# An antibody Fv against an Ltp family lipoprotein

The binder, an antibody Fv, covers a largely helical surface of an Ltp family lipoprotein, where methionines lie among charged and polar side chains and loops border the helices. Nothing here was tested at the bench: structures and binding outcomes alike are computed predictions.

Target sequence: MANLPTEYKSALNKAYAYSEKMAMSKMGLYNQLTSEYGEKFSPEAAQYAIDNVKADWNSNTLIKARKYQDSMSMSPEAIRDQLTSEYGEKFTQEEADYAIQNLN

Starting binder: VH: QVQLVQSGAEVKKPGASVKVSCKASGYTFTDYYINWVRQAPGQGLEWMGWINIRKGTTNYAQKVQGRVTMTADTSTSTAYMDLRSLRSDDTAVYYCARSDFGRGRPPNQGMDVWGQGTTVTVSS VL: DIVMTQTPLSLSVTPGQPASISCKSSQSLLARSRLLSLYWYLQKPGQPPQLLIYEGSMRFSGVPDRFSGSGSGTDFTLKISRVEAEDVGIYYCMQLFQGLYTFGQGTKVEIK

The two are predicted to dock like this:
């Protein structure tokens, strides 16, 4: 613990920032941390980060669902597709179910 | 390299139509929307509408509603904007721009890649 | 319809000094989501616009950290901590709401 590599600490700090500011899914966050067009962390550092970040994934899913509804007037089914798509937000089906159930 | 390349300049008379093309390369065309944005000489940017490439659905700005048709050909990765019943105040540079609705990074819905612009001049 | 109002419309800045551009929406962007559909673009002379800021405060890829966005509700700000010669051009805010994109009228930034 005391000898955690600096890259791992940096990745975890970024994971908290992205989760809070962007309401990302766990896998969306992994992709942001590793992407050549993102933070370029090693897979190992990014995996550590998503394993240790304390985020409310259901809350993030709901925040994203509400954004799509407000910004694009999307139907609940279209929002579900965007939330769970591997080319979209990459939330789990369970997280999307929670978001849709709580979407007004 | 992600790129949008537009067709060449057009000179038209009032009452005519113009069709501008926007060819995409370097990314999966059906994963993004294409927006059309115009800029009259010395003026700001004006959004005209978007097309959802995957579904073919469109949304147009009220100012051009009824005069514009946006289409896409997925086999050639090309979007089109057809503006009819041209008037002198349609003289502008017309840009296509993709909207980021998903691709590896979390989508941001912003217009992240723009074409070079197409000048359309409408004069009598 | 939503109107996006930018101030100032023109700004002349000494190199190395800060600049601040305001954008005000006629419609509140305080949705049930804390995520903003608010964007900033720079159009350099003779070029198409380029995305600088998305979601109100997130820098797009390759954008220098001297650019920052902030704000909420109806009031948004783009700041440049140290203006450089390459920053000259016209800055636009843009909102996405109910499937409609709306640009502000633009702010011209030039070096004095």
């Amino acid at each position: 613990m005391a000898n955690l590599p600096t890259e791992y600490k940096s990745a975890l700090n970024k994971a908290y920032a992205y989760s809070e500011k962007m309401a990302m899914s766990k896998m969306g966050l992994y992709n942001q941390l590793t992407s050549e067009y993102g933070e370029k962390f090693s897979p190992e550092a990014a995996q550590y980060a998503i394993d240790n970040v304390k985020a409310d994934w259901n809350s993030n899913t709901l925040i994203k669902a509400r954004k799509y509804q407000d910004s694009m007037s999307m139907s609940p089914e279209a929002i579900r597709d965007q939330l769970t798509s591997e080319y979209g937000e990459k939330f789990t089906q369970e997280e999307a179910d929670y978001a849709i159930q709580n979407l007004n | 390299q992600v790129q949008l390349v537009q067709s060449g300049a057009e000179v038209k008379k009032p009452g005519a139509s113009v069709k501008v093309s926007c060819k995409a390369s370097g990314y999966t065309f059906t994963d993004y929307y294409i927006n059309w944005v115009r800029q009259a000489p010395g003026q700001g940017l004006e959004w005209m509408g978007w097309i959802n490439i995957r579904k073919g659905t469109t949304n147009y700005a009220q100012k051009v509603q009824g005069r514009v048709t946006m289409t896409a050909d997925t086999s050639t990765s090309t979007a089109y904007m057809d503006l009819r019943s041209l008037r002198s105040d349609d003289t502008a540079v017309y840009y296509c721009a993709r909207s980021d609705f998903g691709r590896g990074r979390p989508p941001n819905q912003g217009m992240d890649v723009w074409g070079q612009g197409t000048t359309v001049t409408v004069s009598s | 319809d939503i109107v996006m109002t930018q101030t100032p419309l023109s700004l002349s800045v000494t190199p190395g000094q800060p600049a601040s551009i305001s954008c005000k929406s006629s419609q509140s962007l305080l949705a049930r989501s804390r995520l903003l559909s608010l964007y900033w673009y720079l159009q350099k002379p003779g070029q198409p616009p380029q995305l600088l800021i998305y979601e109100g405060s997130m820098r797009f890829s390759g954008v220098p950290d001297r650019f920052s966005g902030s704000g909420s509700g109806t009031d948004f700000t783009l700041k440049i901590s140290r203006v450089e010669a390459e920053d000259v051009g016209i800055y636009y805010c843009m909102q996405l709401f109910q499937g409609l994109y709306t640009f502000g009228q633009g702010t011209k930034v030039e070096i004095k």

Binder residues carry H: for the heavy chain or L: for the light chain, and unprefixed residues belong to the target. Numbering is sequential along each chain. Each mutant is built from and compared with the working design, the best so far, which is initially the starting binder.

## The light chain loops and their heavy chain neighbours

In CDR-L3, L:Phe97 grazes Asp70 and Ser71, while L:Gln98 hydrogen-bonds to both, backbone to backbone. Do L:F97Y and L:Q98S reduce binding?

No, predicted binding holds, and the working design stays as it is. Both positions keep their contacts, probably because backbone hydrogen bonds need no particular side chain.

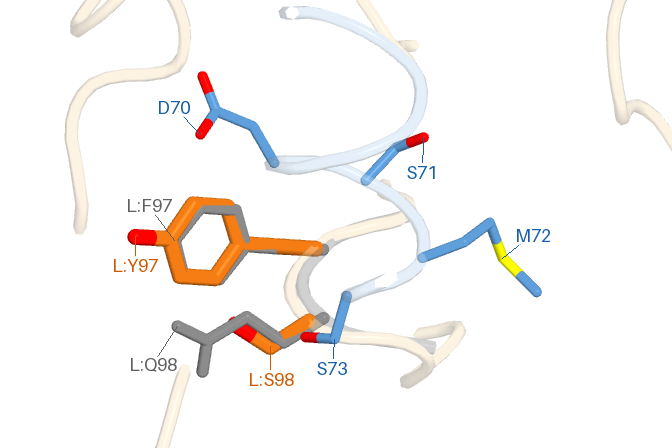
L:Q98S and L:F97Y near Asp70 and Ser71, with old side chains gray, new ones orange and target residues blue. In every panel, a dashed line is a polar contact in that particular model; the discussion ignores those that don't recur across predictions.

H:Arg103 bonds to Tyr87 through their backbones, L:Tyr54 rests on Met22, and L:Leu96 lies against Ser71 and Met72. After H:R103F, L:Y54R and L:L96T, does the binder bind more or less avidly?

Far less avidly, the model suggests, and the mutant is dropped. It has no reliable predicted placement. More polar side chains may cover the two methionines poorly, though no single mutation can be blamed.

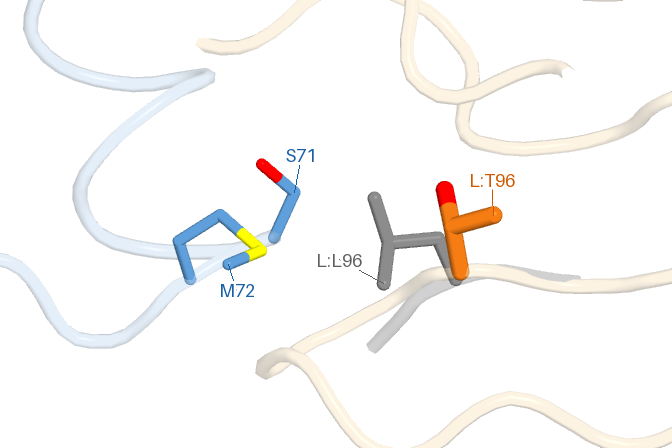
L:L96T beside Ser71 and Met72, overlaid on the earlier pose.

H:Trp50 covers Met72, L:Arg32 leans on Arg66 and hydrogen-bonds to Gln69, and L:Arg34 bonds to the Glu20 backbone. If we introduce H:W50V, L:R32M and L:R34K, should we expect improvement?

No, expect a steep decline, so none is kept. The model cannot settle on a complex. Plausibly, valine is too small to replace the tryptophan ring, and the arginines' hydrogen bonds are hard to reproduce.

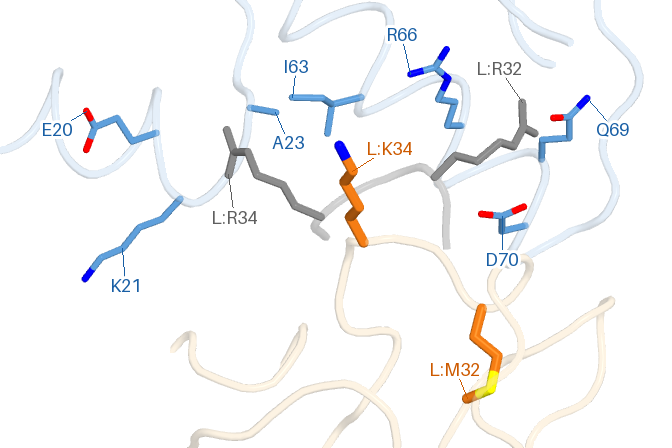
L:R32M and L:R34K near Glu20, Arg66 and Gln69, overlaid on the earlier pose.

L:Ala31 has no lasting target contact. L:Ser33 nestles against Ile63, Arg66 and Lys67 and bonds to the Ile63 backbone, while L:Gln98 makes its backbone bonds to Asp70 and Ser71. Do L:A31P, L:S33P and L:Q98K reduce binding?

Yes, predicted binding falls sharply, and the working design stands. The new contacts are uncertain, but proline restricts the backbone and lacks an amide hydrogen, so it may distort CDR-L1.

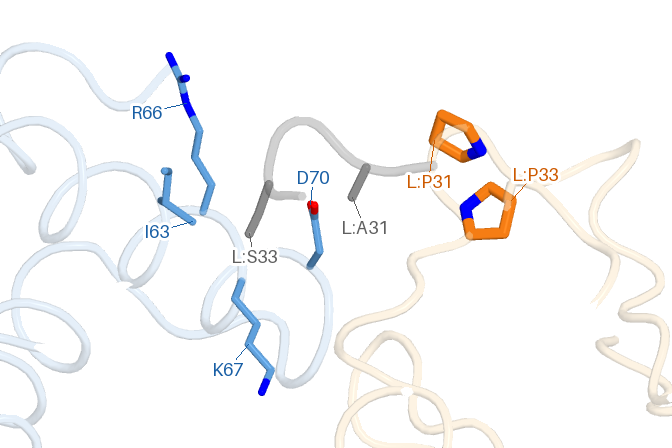
L:S33P and L:A31P near Ile63, Arg66 and Lys67, overlaid on the earlier pose.

H:Pro107 rests on Gly88 and Glu89, L:Ser33 on the Ile63 helix, and L:Met58 on Tyr18 and Met22. After H:P107R, L:S33Y and L:M58F, is binding more or less avid?

Much less avid, by prediction, and the mutant is set aside. No dependable pose emerges. All three side chains grow, and tyrosine in the serine's close quarters is one possible source of crowding.

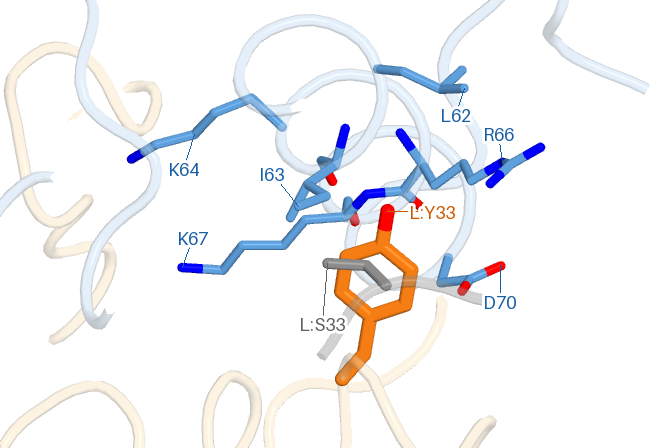
L:S33Y near Ile63, Arg66 and Lys67, overlaid on the earlier pose.

## CDR-L3, CDR-H3 and the surface around Met72

L:Phe97 only brushes Asp70 and Ser71, and L:Gln98 holds them through its backbone. Should we expect L:F97L and L:Q98R to improve the binder?

Yes, improvement is expected, and this mutant becomes the working design. Both positions keep the same contacts. Elsewhere, L:Ser61 gains packing against Tyr37, and L:Ser33 loses its packing against Ile63. A positive charge near Asp70 might help, but no salt bridge from L:Arg98 appears, and the contacts do not clearly explain the gain.

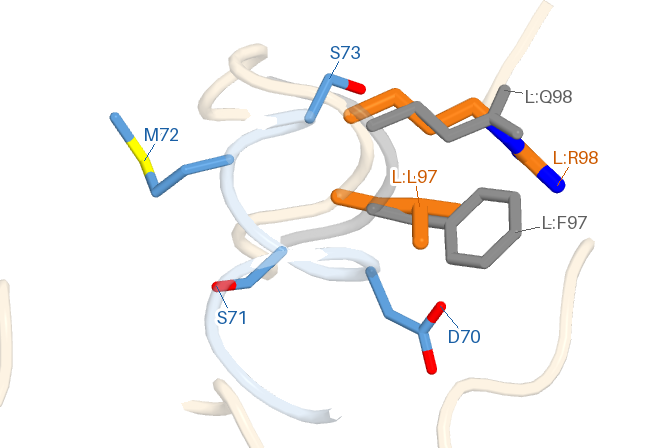
L:Q98R and L:F97L beside Asp70, Ser71 and Met72.

H:Tyr33 presses on Met72, H:Gly102 skims Tyr87 and Gly88, and L:Leu96 covers Ser71 and Met72. Do H:Y33N, H:G102D and L:L96R reduce binding?

Yes, a large reduction is predicted, and they are discarded. The binder cannot be placed with confidence. Polar and charged replacements probably spoil the hydrophobic enclosure of Met72, and aspartate may also strain CDR-H3.

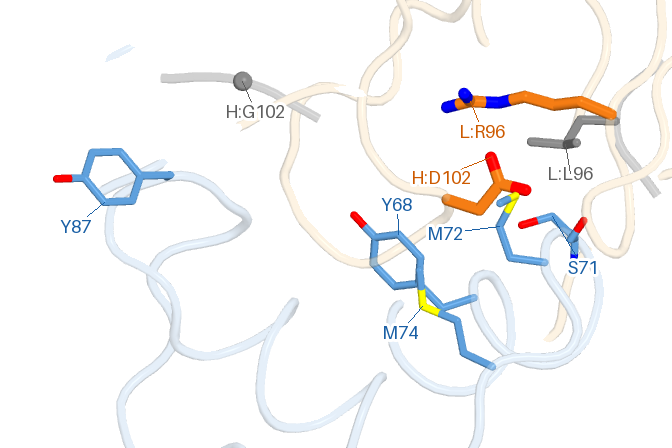
L:L96R and H:G102D near Ser71, Met72 and Tyr87, overlaid on the earlier pose.

In the working design, H:Arg103 lies against Tyr87, and H:Gln109 touches and hydrogen-bonds to Tyr68. After H:R103L and H:Q109Y, does the binder bind more or less avidly?

More avidly, the model suggests, and both mutations are carried forward. The new residues make only glancing contacts, H:Leu103 with Gln82 and Tyr87, and H:Tyr109 with Gln32 and Tyr37. However, H:Phe101 gains packing against Lys67 and Ser71, and the H:Gly104 backbone bonds to Gln82, while H:Pro107 leaves Gly88. The benefit may come from a resettling of CDR-H3 as a whole.

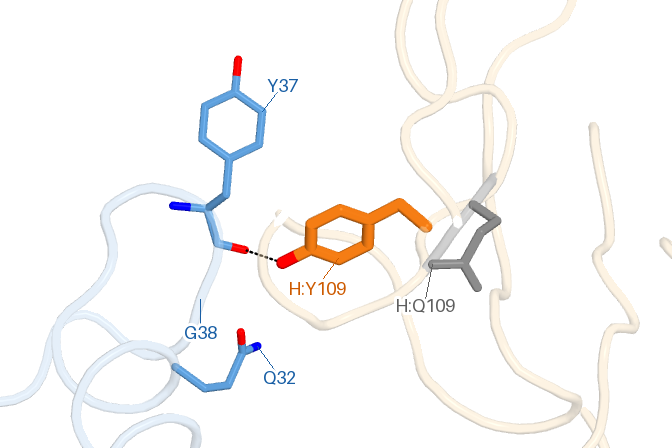
H:Q109Y near Gln32 and Tyr37, with the old binder overlaid on the new pose.

## Around Lys67 and the flanking loops

L:Ser37 hydrogen-bonds to Ser71, and L:Ser57 just reaches Lys21. If we introduce L:S37N and L:S57V, should the binder improve?

No, expect no meaningful change, so the working design is retained. L:Asn37 keeps the bond and adds packing against Lys67, while L:Val57 remains marginal. L:Arg34 also settles against Glu20 and bonds to Asn60. Extra contacts evidently need not strengthen predicted binding.

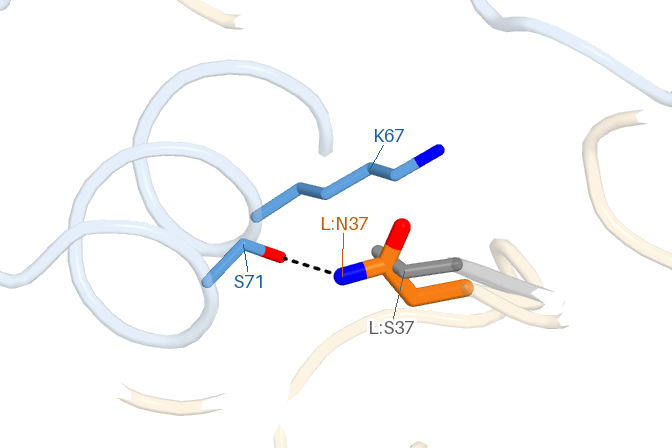
L:S37N beside Lys67 and Ser71.

H:Pro106 sits against Met24 and Glu89, L:Ser33 bonds to the Ile63 backbone, and L:Ser61 grazes Tyr37. Do H:P106R, L:S33P and L:S61T reduce binding?

Yes, modelled binding drops steeply, and the mutant is rejected. Without a trustworthy pose, one can only suspect that removing one proline and adding another reshapes both loops.

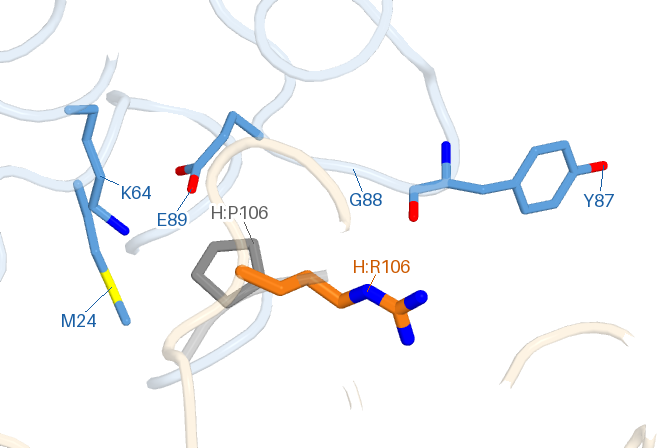
H:P106R near Met24 and Glu89, overlaid on the earlier pose.

## The helix from Arg66 to Met72

H:Trp50 covers Met72, and H:Asn108 brushes Lys64, Lys67 and Tyr68. L:Arg32, although pressed against the like-charged Arg66, forms a salt bridge with Asp70 and hydrogen-bonds to Gln69 and the Leu103 backbone. After H:W50F, H:N108T and L:R32G, is binding more or less avid?

Far less avid, by prediction, and none is kept. H:Phe50 still covers Met72 and H:Thr108 skims Met22, but L:Gly32 offers only a backbone bond to Asp70. H:Gly104 also loses its bond to Gln82, and H:Arg105 its packing against Gly88. Losing the L:Arg32 network is a likely contributor, though it is not tested alone.

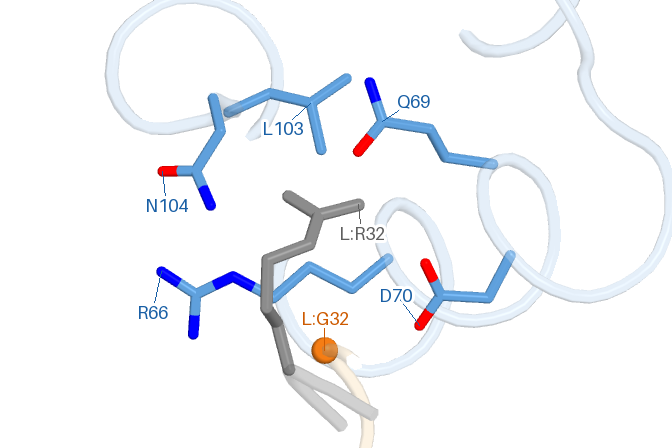
L:R32G near Arg66, Gln69, Asp70 and Leu103.

H:Gly102 now lightly touches Tyr68, Met74 and Gln82, while L:Leu96 fits against Ser71 and Met72. Should we expect H:G102D and L:L96F to improve the binder?

No, expect a large decline, leaving the working design unchanged. The predicted complex is unreliable. Phenylalanine is hydrophobic but may be too bulky here. Alternatively, H:G102D, shared with an earlier declining mutant, could be responsible.

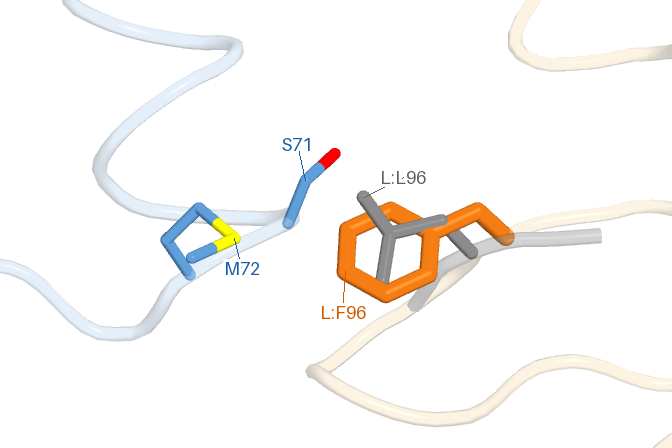
L:L96F beside Ser71 and Met72.

L:Arg32 links Gln69, Asp70 and Leu103, and L:Gly99 pairs its backbone with that of Ser71. Do L:R32N and L:G99Y reduce binding?

Yes, computed binding is much weaker, and both are dropped. No clear pose is found. Asparagine lacks arginine's reach and charge, and tyrosine may not fit where glycine approaches so closely.

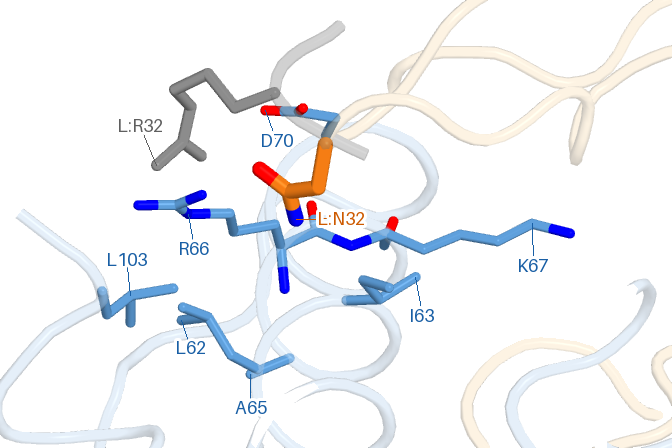
L:R32N near Arg66, Asp70 and Leu103, overlaid on the earlier pose.

H:Thr57 and H:Met111 make no consistent target contact, while L:Ser37 bonds to Ser71. After H:T57D, H:M111F and L:S37N, does the binder bind more or less avidly?

More avidly, the model suggests, and all three join the working design. L:Asn37 keeps the Ser71 bond, and the heavy chain replacements still lack steady contacts. L:Arg34 gains a salt bridge with Glu20 and a hydrogen bond to Asn60. Since L:S37N brings no gain alongside L:S57V, the heavy chain mutations may help indirectly, perhaps by supporting the loops, but the credit cannot be assigned.

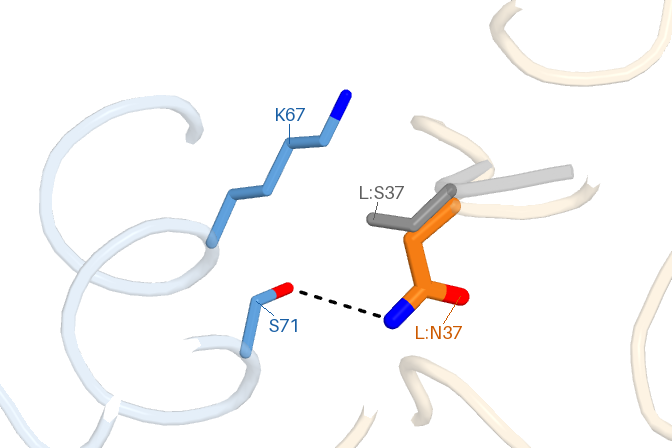
L:S37N with Lys67 and Ser71.

H:Phe101 spreads over Lys67, Tyr68, Ser71 and Met72. H:Leu103 grazes Gln82 and Tyr87, and L:Leu97 grazes Asp70 and Ser71. If we introduce H:F101I, H:L103R and L:L97K, should we expect improvement?

No, expect a steep decline, and the mutant is not adopted. H:Ile101 retains only Met72, H:Arg103 makes a backbone bond to Gln82, and L:Lys97 stays peripheral. H:Arg105 loses its bond to Glu86 and its packing against Tyr87 and Gly88, although L:Ser33 and L:Glu55 gain some packing. The broad phenylalanine ring may be needed both to cover the helix and to position CDR-H3.

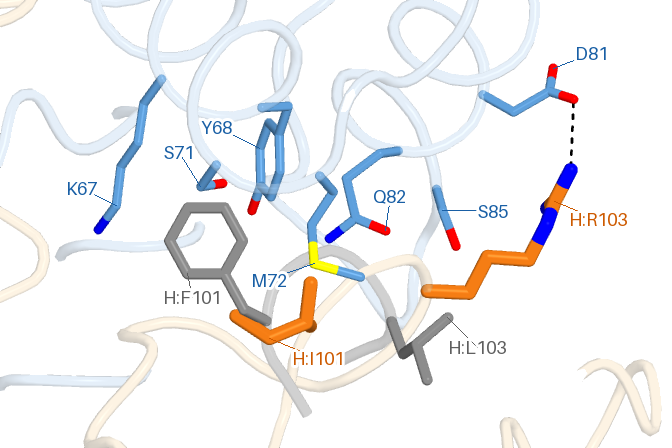
H:F101I and H:L103R near Lys67, Tyr68, Met72 and Gln82.

## The whole interface

The best design carries H:T57D, H:R103L, H:Q109Y, H:M111F, L:S37N, L:F97L and L:Q98R. It is predicted to bind far better than the starting binder, with a confidently modelled interface.

Final binder: VH: QVQLVQSGAEVKKPGASVKVSCKASGYTFTDYYINWVRQAPGQGLEWMGWINIRKGDTNYAQKVQGRVTMTADTSTSTAYMDLRSLRSDDTAVYYCARSDFGLGRPPNYGFDVWGQGTTVTVSS VL: DIVMTQTPLSLSVTPGQPASISCKSSQSLLARSRLLNLYWYLQKPGQPPQLLIYEGSMRFSGVPDRFSGSGSGTDFTLKISRVEAEDVGIYYCMQLLRGLYTFGQGTKVEIK

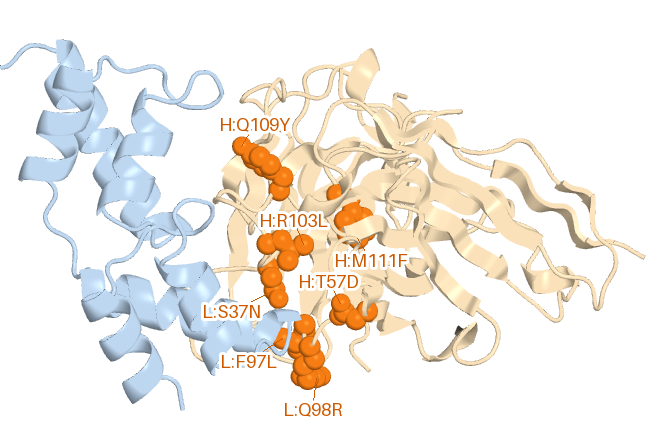
The final complex, with the target pale blue, the binder pale orange and side chains that differ from the start as orange spheres.

The predictions favor a hydrophobic enclosure for Met72, made of aromatic H:Tyr33, H:Trp50 and H:Phe101 and medium-sized L:Leu96. Met22 is covered by L:Leu35, L:Tyr54, L:Met58 and H:Pro107, and Met24 by H:Pro106 and H:Pro107.

Around these patches they favor complementary charges: L:Arg32 for Asp70, L:Arg34 for Glu20 and L:Glu55 for Lys67. A small polar side chain at L:37 bonds to Ser71. Backbone bonds join L:Arg98 and L:Gly99 to the end of the helix, H:Gly104 to Gln82, and H:Arg105 to Tyr87.

There appears to be room for variation at L:97, L:98, H:103 and H:109. The predictions disfavor mutants that shrink or charge the Met72 enclosure, replace L:Arg32 or the CDR-H3 prolines, or put larger or more rigid residues at L:Ser33, L:Gly99 or H:Gly102. Because every mutant combines mutations, these preferences at individual positions remain inferences.